The starting design is a nanobody (VHH) directed at an excisionase family DNA-binding protein from Actinomycetes. Its pose and the effects of all substitutions come from computation, not from experiment. Residues are numbered sequentially along each chain, without an antibody numbering scheme.

Target sequence: MNAEIMNLLNELLDRVKRLEKAAAAPPRKAWKPSEVSKLTGVSYDTVLGLIHAGEIGHVPAGRMHVVPDAELQRWLSRGITAA

Starting nanobody: DVQLVESGGGLVQAGGSLRLSCAASGFTFSKYYMYWGRQAPGKGREWVSGISDDGDGTAYASSVKGRFTISRDNAKNTLYLQMNNLKPEDTALYYCVKAPGSADDDDDDGGGKPYWGQGTQVTVSS

Computed backbone of the complex, before any changes:
């Protein structure tokens, strides 16, 4: 088996391992405002106020608005005070 | 009565590791979000990391992301914080915190307050 074939096999194995890891423990993708509140200790009313002010981004998810995980992480990078 | 008992703190050199535990009782642990807070000398309380009721969602303060790992064992009613690559600025009293409403509540759960434990001291020397 030549070196090019071995390199392709190793690349495929690495990709399969990454896919298996993602499937076994996929991160949460989105959060309800109430879940953001419970996760962080920031009051529900404050979370809603921050969403309405545009400080926390949100998108439609069916009939609800949710906070994408990427937006939650961006907001958290500013630091928050635990209640 | 709700009880949260933190343990695992201590004195460690910079670059070292500690694992904090929080034994929970007096509520249905598996139905509640939990988080860790800390308070450094001369500073206010800081949110460190939070975890959903079943553990499928976690989040971290930027100051600890990549170094700290929150986890829970719902069969043992225990919350964990694995702290790696500790720095002197991680020196603080670390608190286990129960979120005020159950995960099944869709709204503000009656205006309840989070419950804070007594804390466990972590001291990181240079």
């Amino acid at each position: 088996m030549n070196a090019e074939i071995m390199n392709l096999l190793n690349e495929l194995l690495d990709r399969v391992k990454r896919l298996e890891k993602a499937a076994a423990a996929p991160p949460r993708k989105a959060w309800k405002p109430s879940e953001v509140s419970k996760l962080t200790g920031v009051s529900y009313d404050t979370v809603l106020g921050l969403i309405h002010a545009g400080e926390i981004g949100h998108v439609p998810a069916g009939r609800m608005h949710v906070v994408p995980d990427a937006e939650l992480q961006r907001w958290l990078s500013r630091g928050i005070t635990a209640a | 009565d709700v009880q949260l008992v933190e343990s695992g703190g201590g004195l460690v050199q910079a670059g070292g590791s500690l694992r904090l535990s929080c034994a929970a009782s007096g509520f249905t642990f598996s139905k509640y979000y939990m988080y860790w807070g800390r308070q450094a000398p001369g500073k206010g309380r800081e949110w460190v990391s939070g975890i959903s009721d079943d553990g499928d969602g976690t989040a971290y303060a930027s100051s600890v992301k990549g170094r700290f790992t929150i986890s829970r064992d719902n069969a043992k009613n225990t919350l964990y914080l694995q702290m790696n690559n500790l720095k002197p600025e991680d020196t603080a009293l670390y608190y286990c915190v129960k979120a005020p409403g159950s995960a099944d509540d869709d709204d503000d759960d009656g205006g309840g307050k989070p419950y804070w434990g007594q804390g466990t001291q972590v001291t990181v020397s240079s």

The nanobody lies across the target helix that carries Glu35, Lys38, Leu39 and Thr40. From CDR1, Tyr33 rests against the target's Trp31, Glu35, Lys38 and Leu39 and hydrogen-bonds to Arg28 and Glu35, while Tyr35 meets Thr40 and Gly41. In CDR2, Asp56 forms a salt bridge with the target's Arg28, and Ala59 touches its Leu39. CDR3 gathers around target Lys38 and reaches Lys32 and Ser34.

The framework also takes part. Its Trp47 hydrogen-bonds to the target backbone at Leu39 and lies against Thr40, Leu76, Ile80 and Ala82. Its Lys65 hydrogen-bonds to target Gln73, and its Trp116 meets the target's C-terminus. Each mutant is compared with the parent sequence, meaning the best design up to that point.

## Mutant 1: positions 33 and 114

The pair p.Tyr33Gly/p.Pro114Lys is predicted to be very harmful. The mutant cannot be placed on the target with confidence. Glycine removes the CDR1 ring that lay against the target's Trp31, Glu35, Lys38 and Leu39, whereas Pro114 in CDR3 only grazed target Ala83. Losing the ring is the likelier cause, although replacing a proline can also loosen a loop, and the effects are not separated.

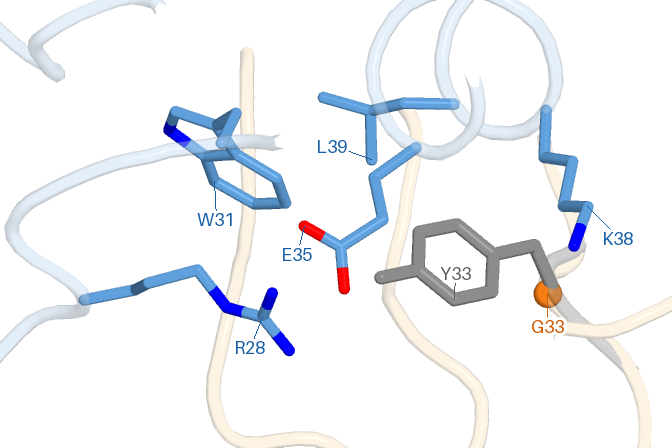
The p.Tyr33Gly substitution laid onto the earlier pose near target Arg28, Trp31, Glu35, Lys38 and Leu39, with the old side chain gray, the new residue orange and the target blue. Here and below, any dashes link polar atoms that lie close in one sampled model; some don't hold up in repeat predictions, and the text doesn't count them.

## Mutant 2: position 108

In CDR3, p.Asp108Ala is predicted to be harmless but no improvement. The aspartate has no consistent partner, and the alanine touches the target's Tyr44. Neither the lost charge nor this small nonpolar contact seems to matter much. The parent sequence is unchanged.

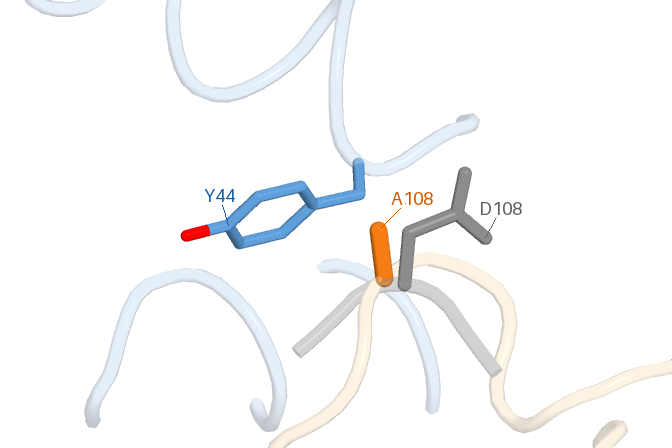
The p.Asp108Ala substitution beside target Tyr44.

## Mutant 3: position 33

On its own, p.Tyr33Phe is predicted to strengthen binding. This CDR1 residue gives up its hydrogen bonds to the target's Arg28 and Glu35 but keeps its ring against Trp31, Glu35, Lys38 and Leu39. A partly buried hydroxyl must repay the cost of leaving water, and these bonds may not do so. The indole, the leucine and the aliphatic stems of the charged residues offer a surface that suits a plain hydrophobic ring. The mutant becomes the parent sequence.

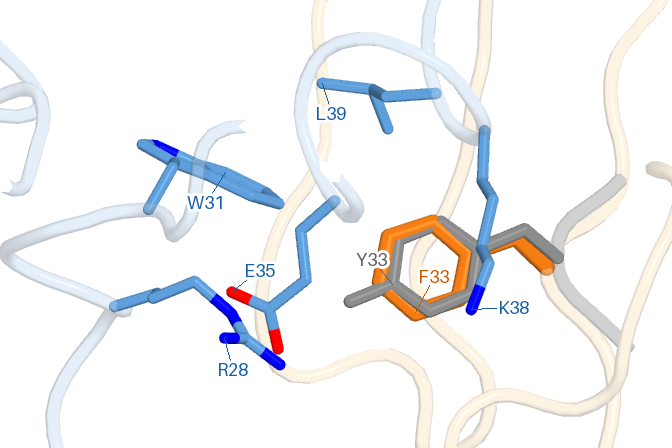
The p.Tyr33Phe substitution among target Arg28, Trp31, Glu35, Lys38 and Leu39.

## Mutant 4: positions 35 and 53

With p.Tyr35Phe/p.Asp53Glu, the design ranks far lower. In CDR1, Phe35 keeps the tyrosine's contact with target Gly41 and adds Thr40. In CDR2, the longer Glu53 forms a salt bridge with target Arg28, which the aspartate only brushed. Both changes look favorable, so the contacts do not explain the drop, and neither substitution can be blamed alone.

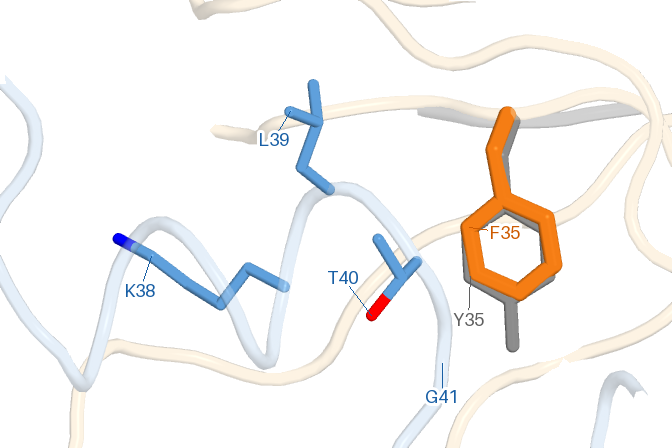
The p.Tyr35Phe substitution near target Lys38, Leu39, Thr40 and Gly41.

## Mutant 5: position 33

The substitution p.Phe33Leu leaves the ranking about where it was. Leucine still meets the target's Glu35, Lys38 and Leu39 but no longer reaches Trp31. Elsewhere, the nanobody's Asp53 gains a salt bridge with target Arg28, and its Asp105 backbone gains a hydrogen bond to Ser34, which may compensate. This CDR1 site appears to need hydrophobic bulk more than aromaticity. Phenylalanine stays in the parent sequence.

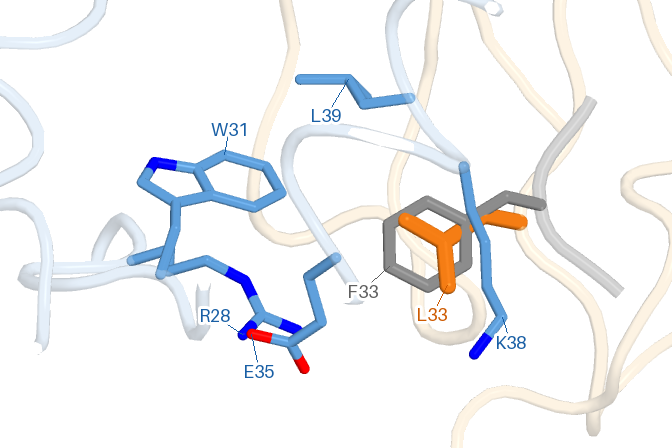
The p.Phe33Leu substitution with target Arg28, Trp31, Glu35, Lys38 and Leu39.

## Mutant 6: position 108

For p.Asp108Tyr, predicted binding is essentially unchanged. The aspartate only skims target Lys38, while the tyrosine spreads over Ser34, Lys38 and Tyr44. Since both a small and a large replacement are neutral, this CDR3 position probably lies at a forgiving edge of the interface, where extra contact earns little.

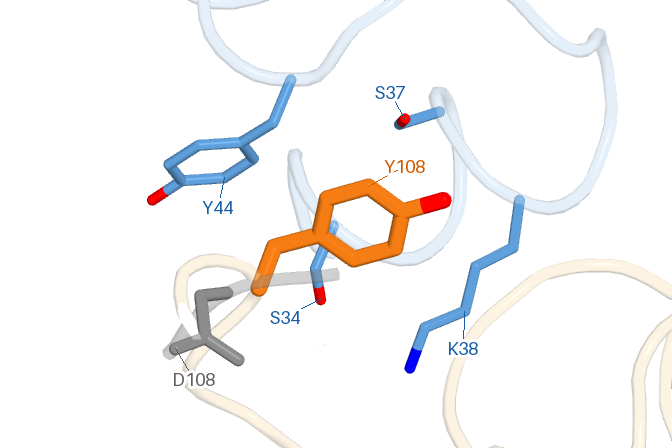
The p.Asp108Tyr substitution near target Ser34, Ser37, Lys38 and Tyr44.

## Mutant 7: position 52

In CDR2, p.Ser52Val is predicted to weaken binding. Valine touches the target's Trp31 just as serine does, but the nanobody's Phe33 loses Trp31 and its Ala59 loses Leu39. Its Tyr35 gains contact with target Thr40, and framework Arg45 and Trp47 gain backbone hydrogen bonds to Ala82 and Ile80, without making up the difference. A side chain that branches next to the backbone may crowd this spot and disturb the neighboring hydrophobic contacts.

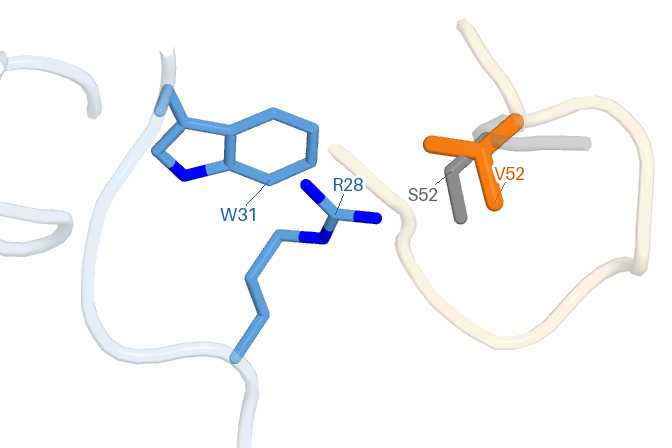
The p.Ser52Val substitution beside target Arg28 and Trp31.

## Mutant 8: positions 35 and 59

Combining p.Tyr35His/p.Ala59Met ranks the design far below the parent sequence. No reliable pose emerges. In the parent, Tyr35 of CDR1 touches target Gly41, and Ala59 of CDR2 sits against target Leu39. Methionine may be too long for the space that alanine fills, or histidine may fit poorly at the end of the target helix. This mutant cannot distinguish the two.

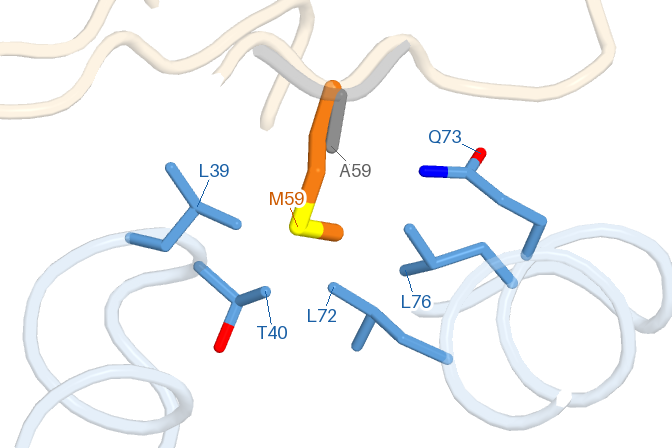
The p.Ala59Met substitution laid onto the earlier pose near target Leu39, Thr40, Leu72, Gln73 and Leu76.

## Mutant 9: positions 33 and 51

Together, p.Phe33Tyr/p.Ile51Thr are predicted to be harmful. The restored CDR1 tyrosine hydrogen-bonds to target Glu35 and keeps Lys38 and Leu39, but loses Trp31. Position 51 in CDR2 has only slight contact with target Leu39 as either residue. The Thr40 contact and framework backbone bonds seen in mutant 7 return, again without a net gain. The result agrees with the earlier preference for phenylalanine, though a polar threonine in place of isoleucine may also contribute.

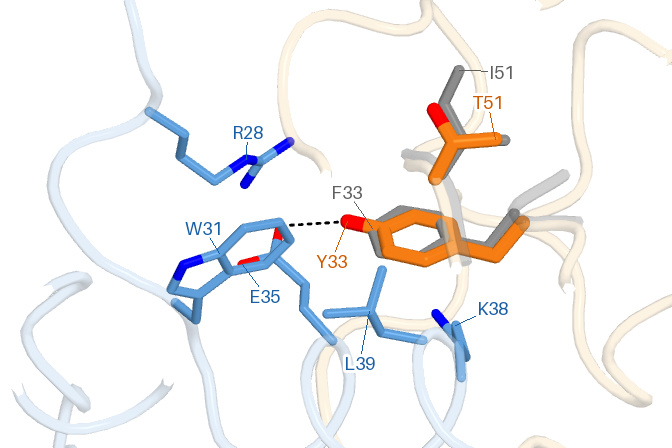
The p.Phe33Tyr/p.Ile51Thr substitutions with target Arg28, Trp31, Glu35, Lys38 and Leu39.

## Mutant 10: positions 50 and 58

The CDR2 pair p.Gly50Pro/p.Thr58Ser is predicted to weaken binding sharply. The model finds no dependable placement for it. In the parent sequence, Gly50 is only just in reach of target Leu39, and Thr58 of Trp31 and Gln73, so little direct contact is at stake. Proline restricts the backbone and removes an amide hydrogen, which could distort the strand leading into CDR2. That is plausible, but proline is not tested alone.

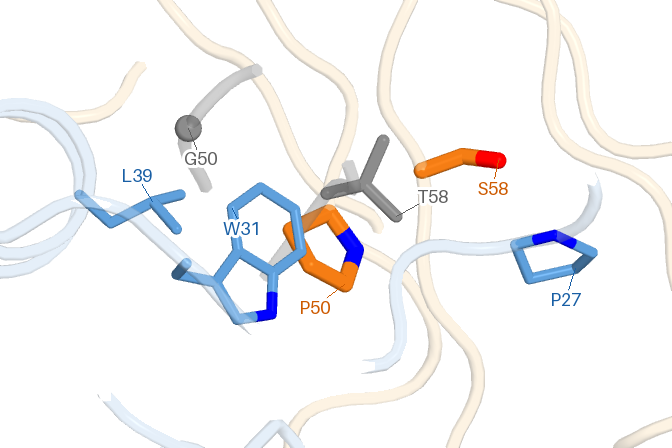
The p.Gly50Pro/p.Thr58Ser substitutions near target Pro27, Trp31 and Leu39.

## Mutant 11: position 105

Introducing p.Asp105Pro in CDR3 ranks the design much lower. Neither residue holds a lasting contact with the target in this comparison. The changes elsewhere are gains: the nanobody's Tyr35 reaches target Thr40, and its Ser62 hydrogen-bonds to the Ser77 backbone. The contacts therefore do not account for the loss. Proline may force an unsuitable shape on the loop.

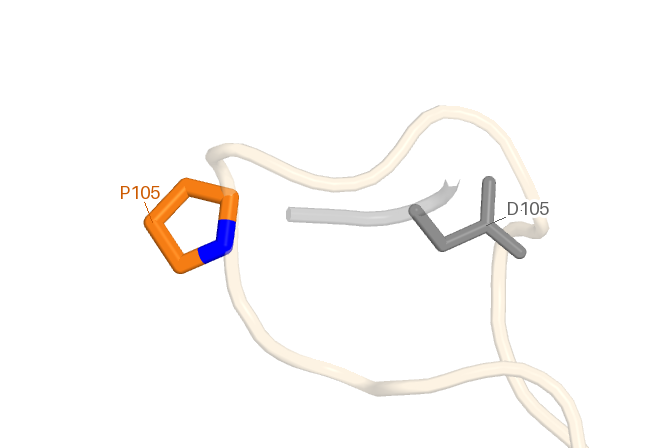
The p.Asp105Pro substitution, with the old nanobody laid onto the new pose and no target residue close enough to draw.

## Mutant 12: position 57

The CDR2 substitution p.Gly57Trp is predicted to be strongly harmful. Glycine lies at the fringe of the target's Arg28, Trp31 and Leu39. Tryptophan presses against Trp31, Leu39, Leu72 and Leu76 and hydrogen-bonds to Asp69, but the pose shifts.

Framework Trp47 loses its hydrogen bond to the target's Leu39 backbone and its contact with Thr40. The nanobody's Tyr35 moves from Gly41 to Thr40, bonding to its backbone, and Arg45 gains a backbone bond to target Ala82. The large ring seems to win its own contacts by displacing more valuable ones.

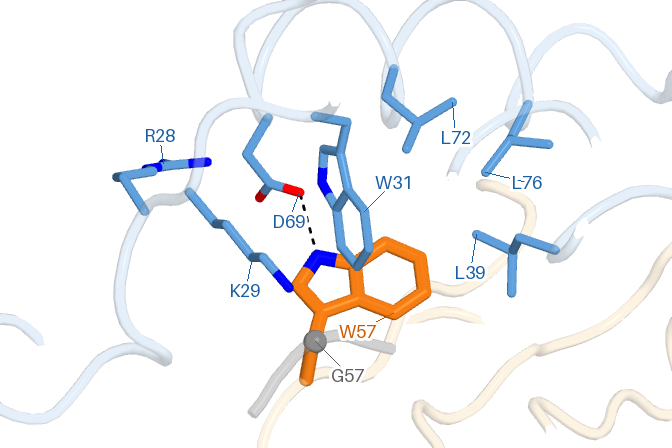
The p.Gly57Trp substitution among target Arg28, Lys29, Trp31, Leu39, Asp69, Leu72 and Leu76.

## Mutant 13: position 100

The predicted effect of p.Pro100His in CDR3 is neutral. Proline hardly reaches target Lys38, whereas histidine lies against it and hydrogen-bonds to Ser37. Meanwhile, the nanobody's Tyr35 gains target Thr40 and its Ala59 loses Leu39. The gains and the loss may cancel, and the parent sequence stands.

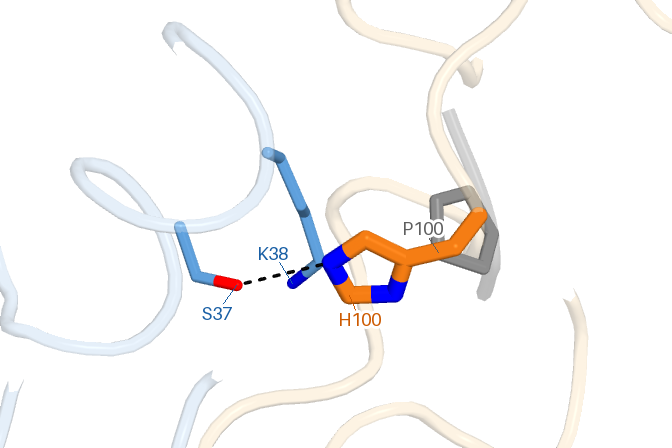
The p.Pro100His substitution beside target Ser37 and Lys38.

## Mutant 14: position 107

With p.Asp107Phe, the design ranks lower. The CDR3 aspartate has no regular target partner, and phenylalanine makes only glancing contact with target Tyr44. The likely cost is replacing a well-solvated charge with a hydrophobic ring that finds little to bury itself against.

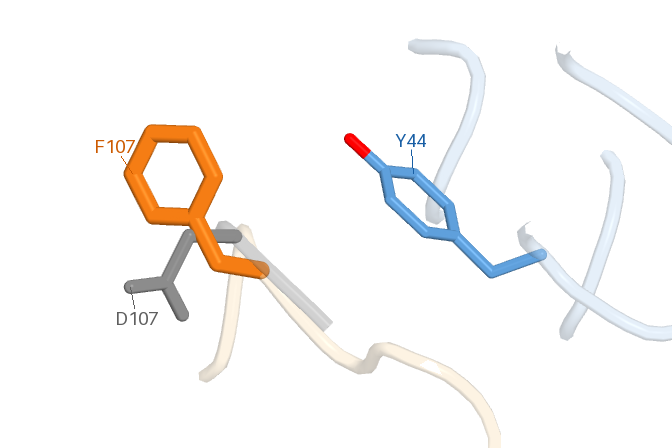
The p.Asp107Phe substitution near target Tyr44, with the old nanobody laid onto the new pose.

## Mutant 15: positions 52 and 100

The combination p.Ser52Gln/p.Pro100Trp is predicted to be harmless, with no clear benefit. In CDR3, Trp100 improves on proline's faint contact by lying against the target's Ser34 and Lys38 and hydrogen-bonding to Ser37. In CDR2, Gln52 trades serine's contact with target Trp31 for marginal ones with Arg28, Trp31 and Leu39. The nanobody's Asp56 also loses its salt bridge with Arg28. A gain in one loop may offset a loss in the other, or both may be minor.

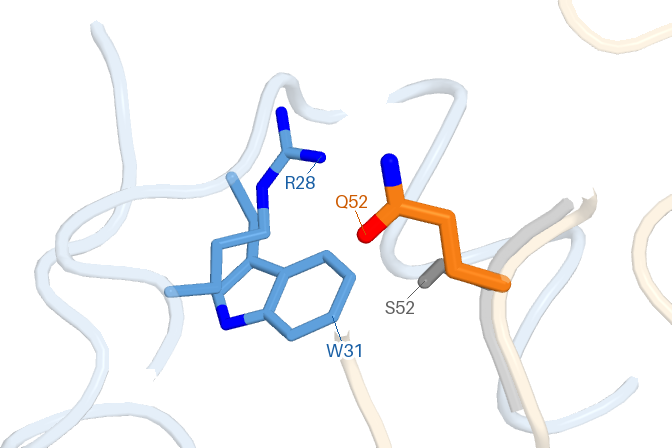
The p.Ser52Gln substitution beside target Arg28 and Trp31.

## Mutant 16: positions 35 and 54

The pair p.Tyr35Gln/p.Asp54Ser is predicted to be helpful. Where the CDR1 tyrosine touched target Gly41, glutamine hydrogen-bonds to the backbone of Lys38 and rests against Leu39. Carbonyls near the end of a helix often lack partners within it, and a flexible amide is well suited to reach one. In CDR2, Asp54 only brushed target Arg28, and serine has no persistent contact. The new hydrogen bond is an attractive explanation, but removing the charge may also help, and neither change is isolated. Both are carried forward.

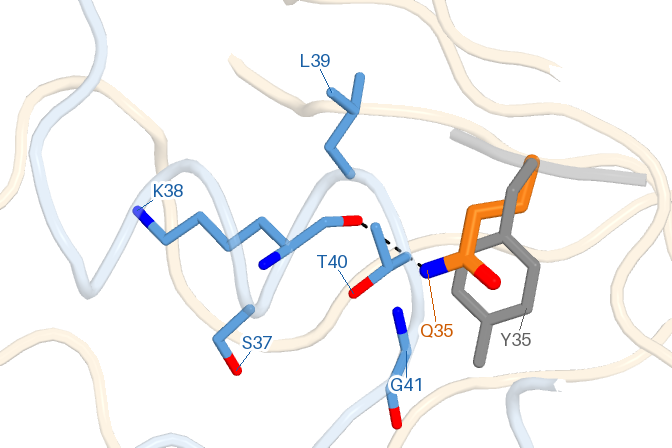
The p.Tyr35Gln substitution near target Ser37, Lys38, Leu39, Thr40 and Gly41.

## What the target wants

The best design carries p.Tyr33Phe/p.Tyr35Gln/p.Asp54Ser. It ranks far higher than the start, and its interface is predicted with confidence.

Final nanobody: DVQLVESGGGLVQAGGSLRLSCAASGFTFSKYFMQWGRQAPGKGREWVSGISDSGDGTAYASSVKGRFTISRDNAKNTLYLQMNNLKPEDTALYYCVKAPGSADDDDDDGGGKPYWGQGTQVTVSS

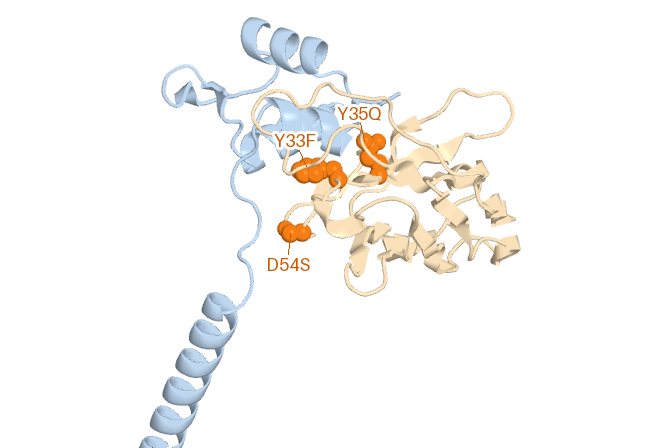
The whole final complex, with the target pale blue, the nanobody pale orange and the side chains that differ from the start shown as orange spheres.

The predictions favor a binder centered on the target's Trp31, Glu35, Lys38 and Leu39. Nanobody position 33 covers this patch best with a hydrophobic side chain lacking a hydroxyl, either phenylalanine or leucine. At position 35, the favored design has a glutamine bonding to the target's Lys38 backbone, tested only together with Ser54.

Around this center, the modelled interface keeps framework Trp47 against the target's Leu39 backbone, Thr40 and Leu76. The small Ser52 and Ala59 fit against target Trp31 and Leu39, and the acidic Asp56 pairs with Arg28. Lys65 and the Thr58 backbone bond to target Gln73, while Ala99 and the Ser102 backbone hold Lys38. Several of these nanobody residues are never varied, so their roles are inferred from the structure.

The predictions disfavor valine at nanobody position 52, tryptophan at 57, proline at 105 and phenylalanine at 107. Glycine at 33, phenylalanine or histidine at 35, proline at 50 and methionine at 59 are suspect, but appear only in double mutants. Positions 100 and 108 accept larger residues without clear reward. Overall, the predictions favor a close fit around the target's Lys38 and Leu39 over added bulk or extra contacts at the rim.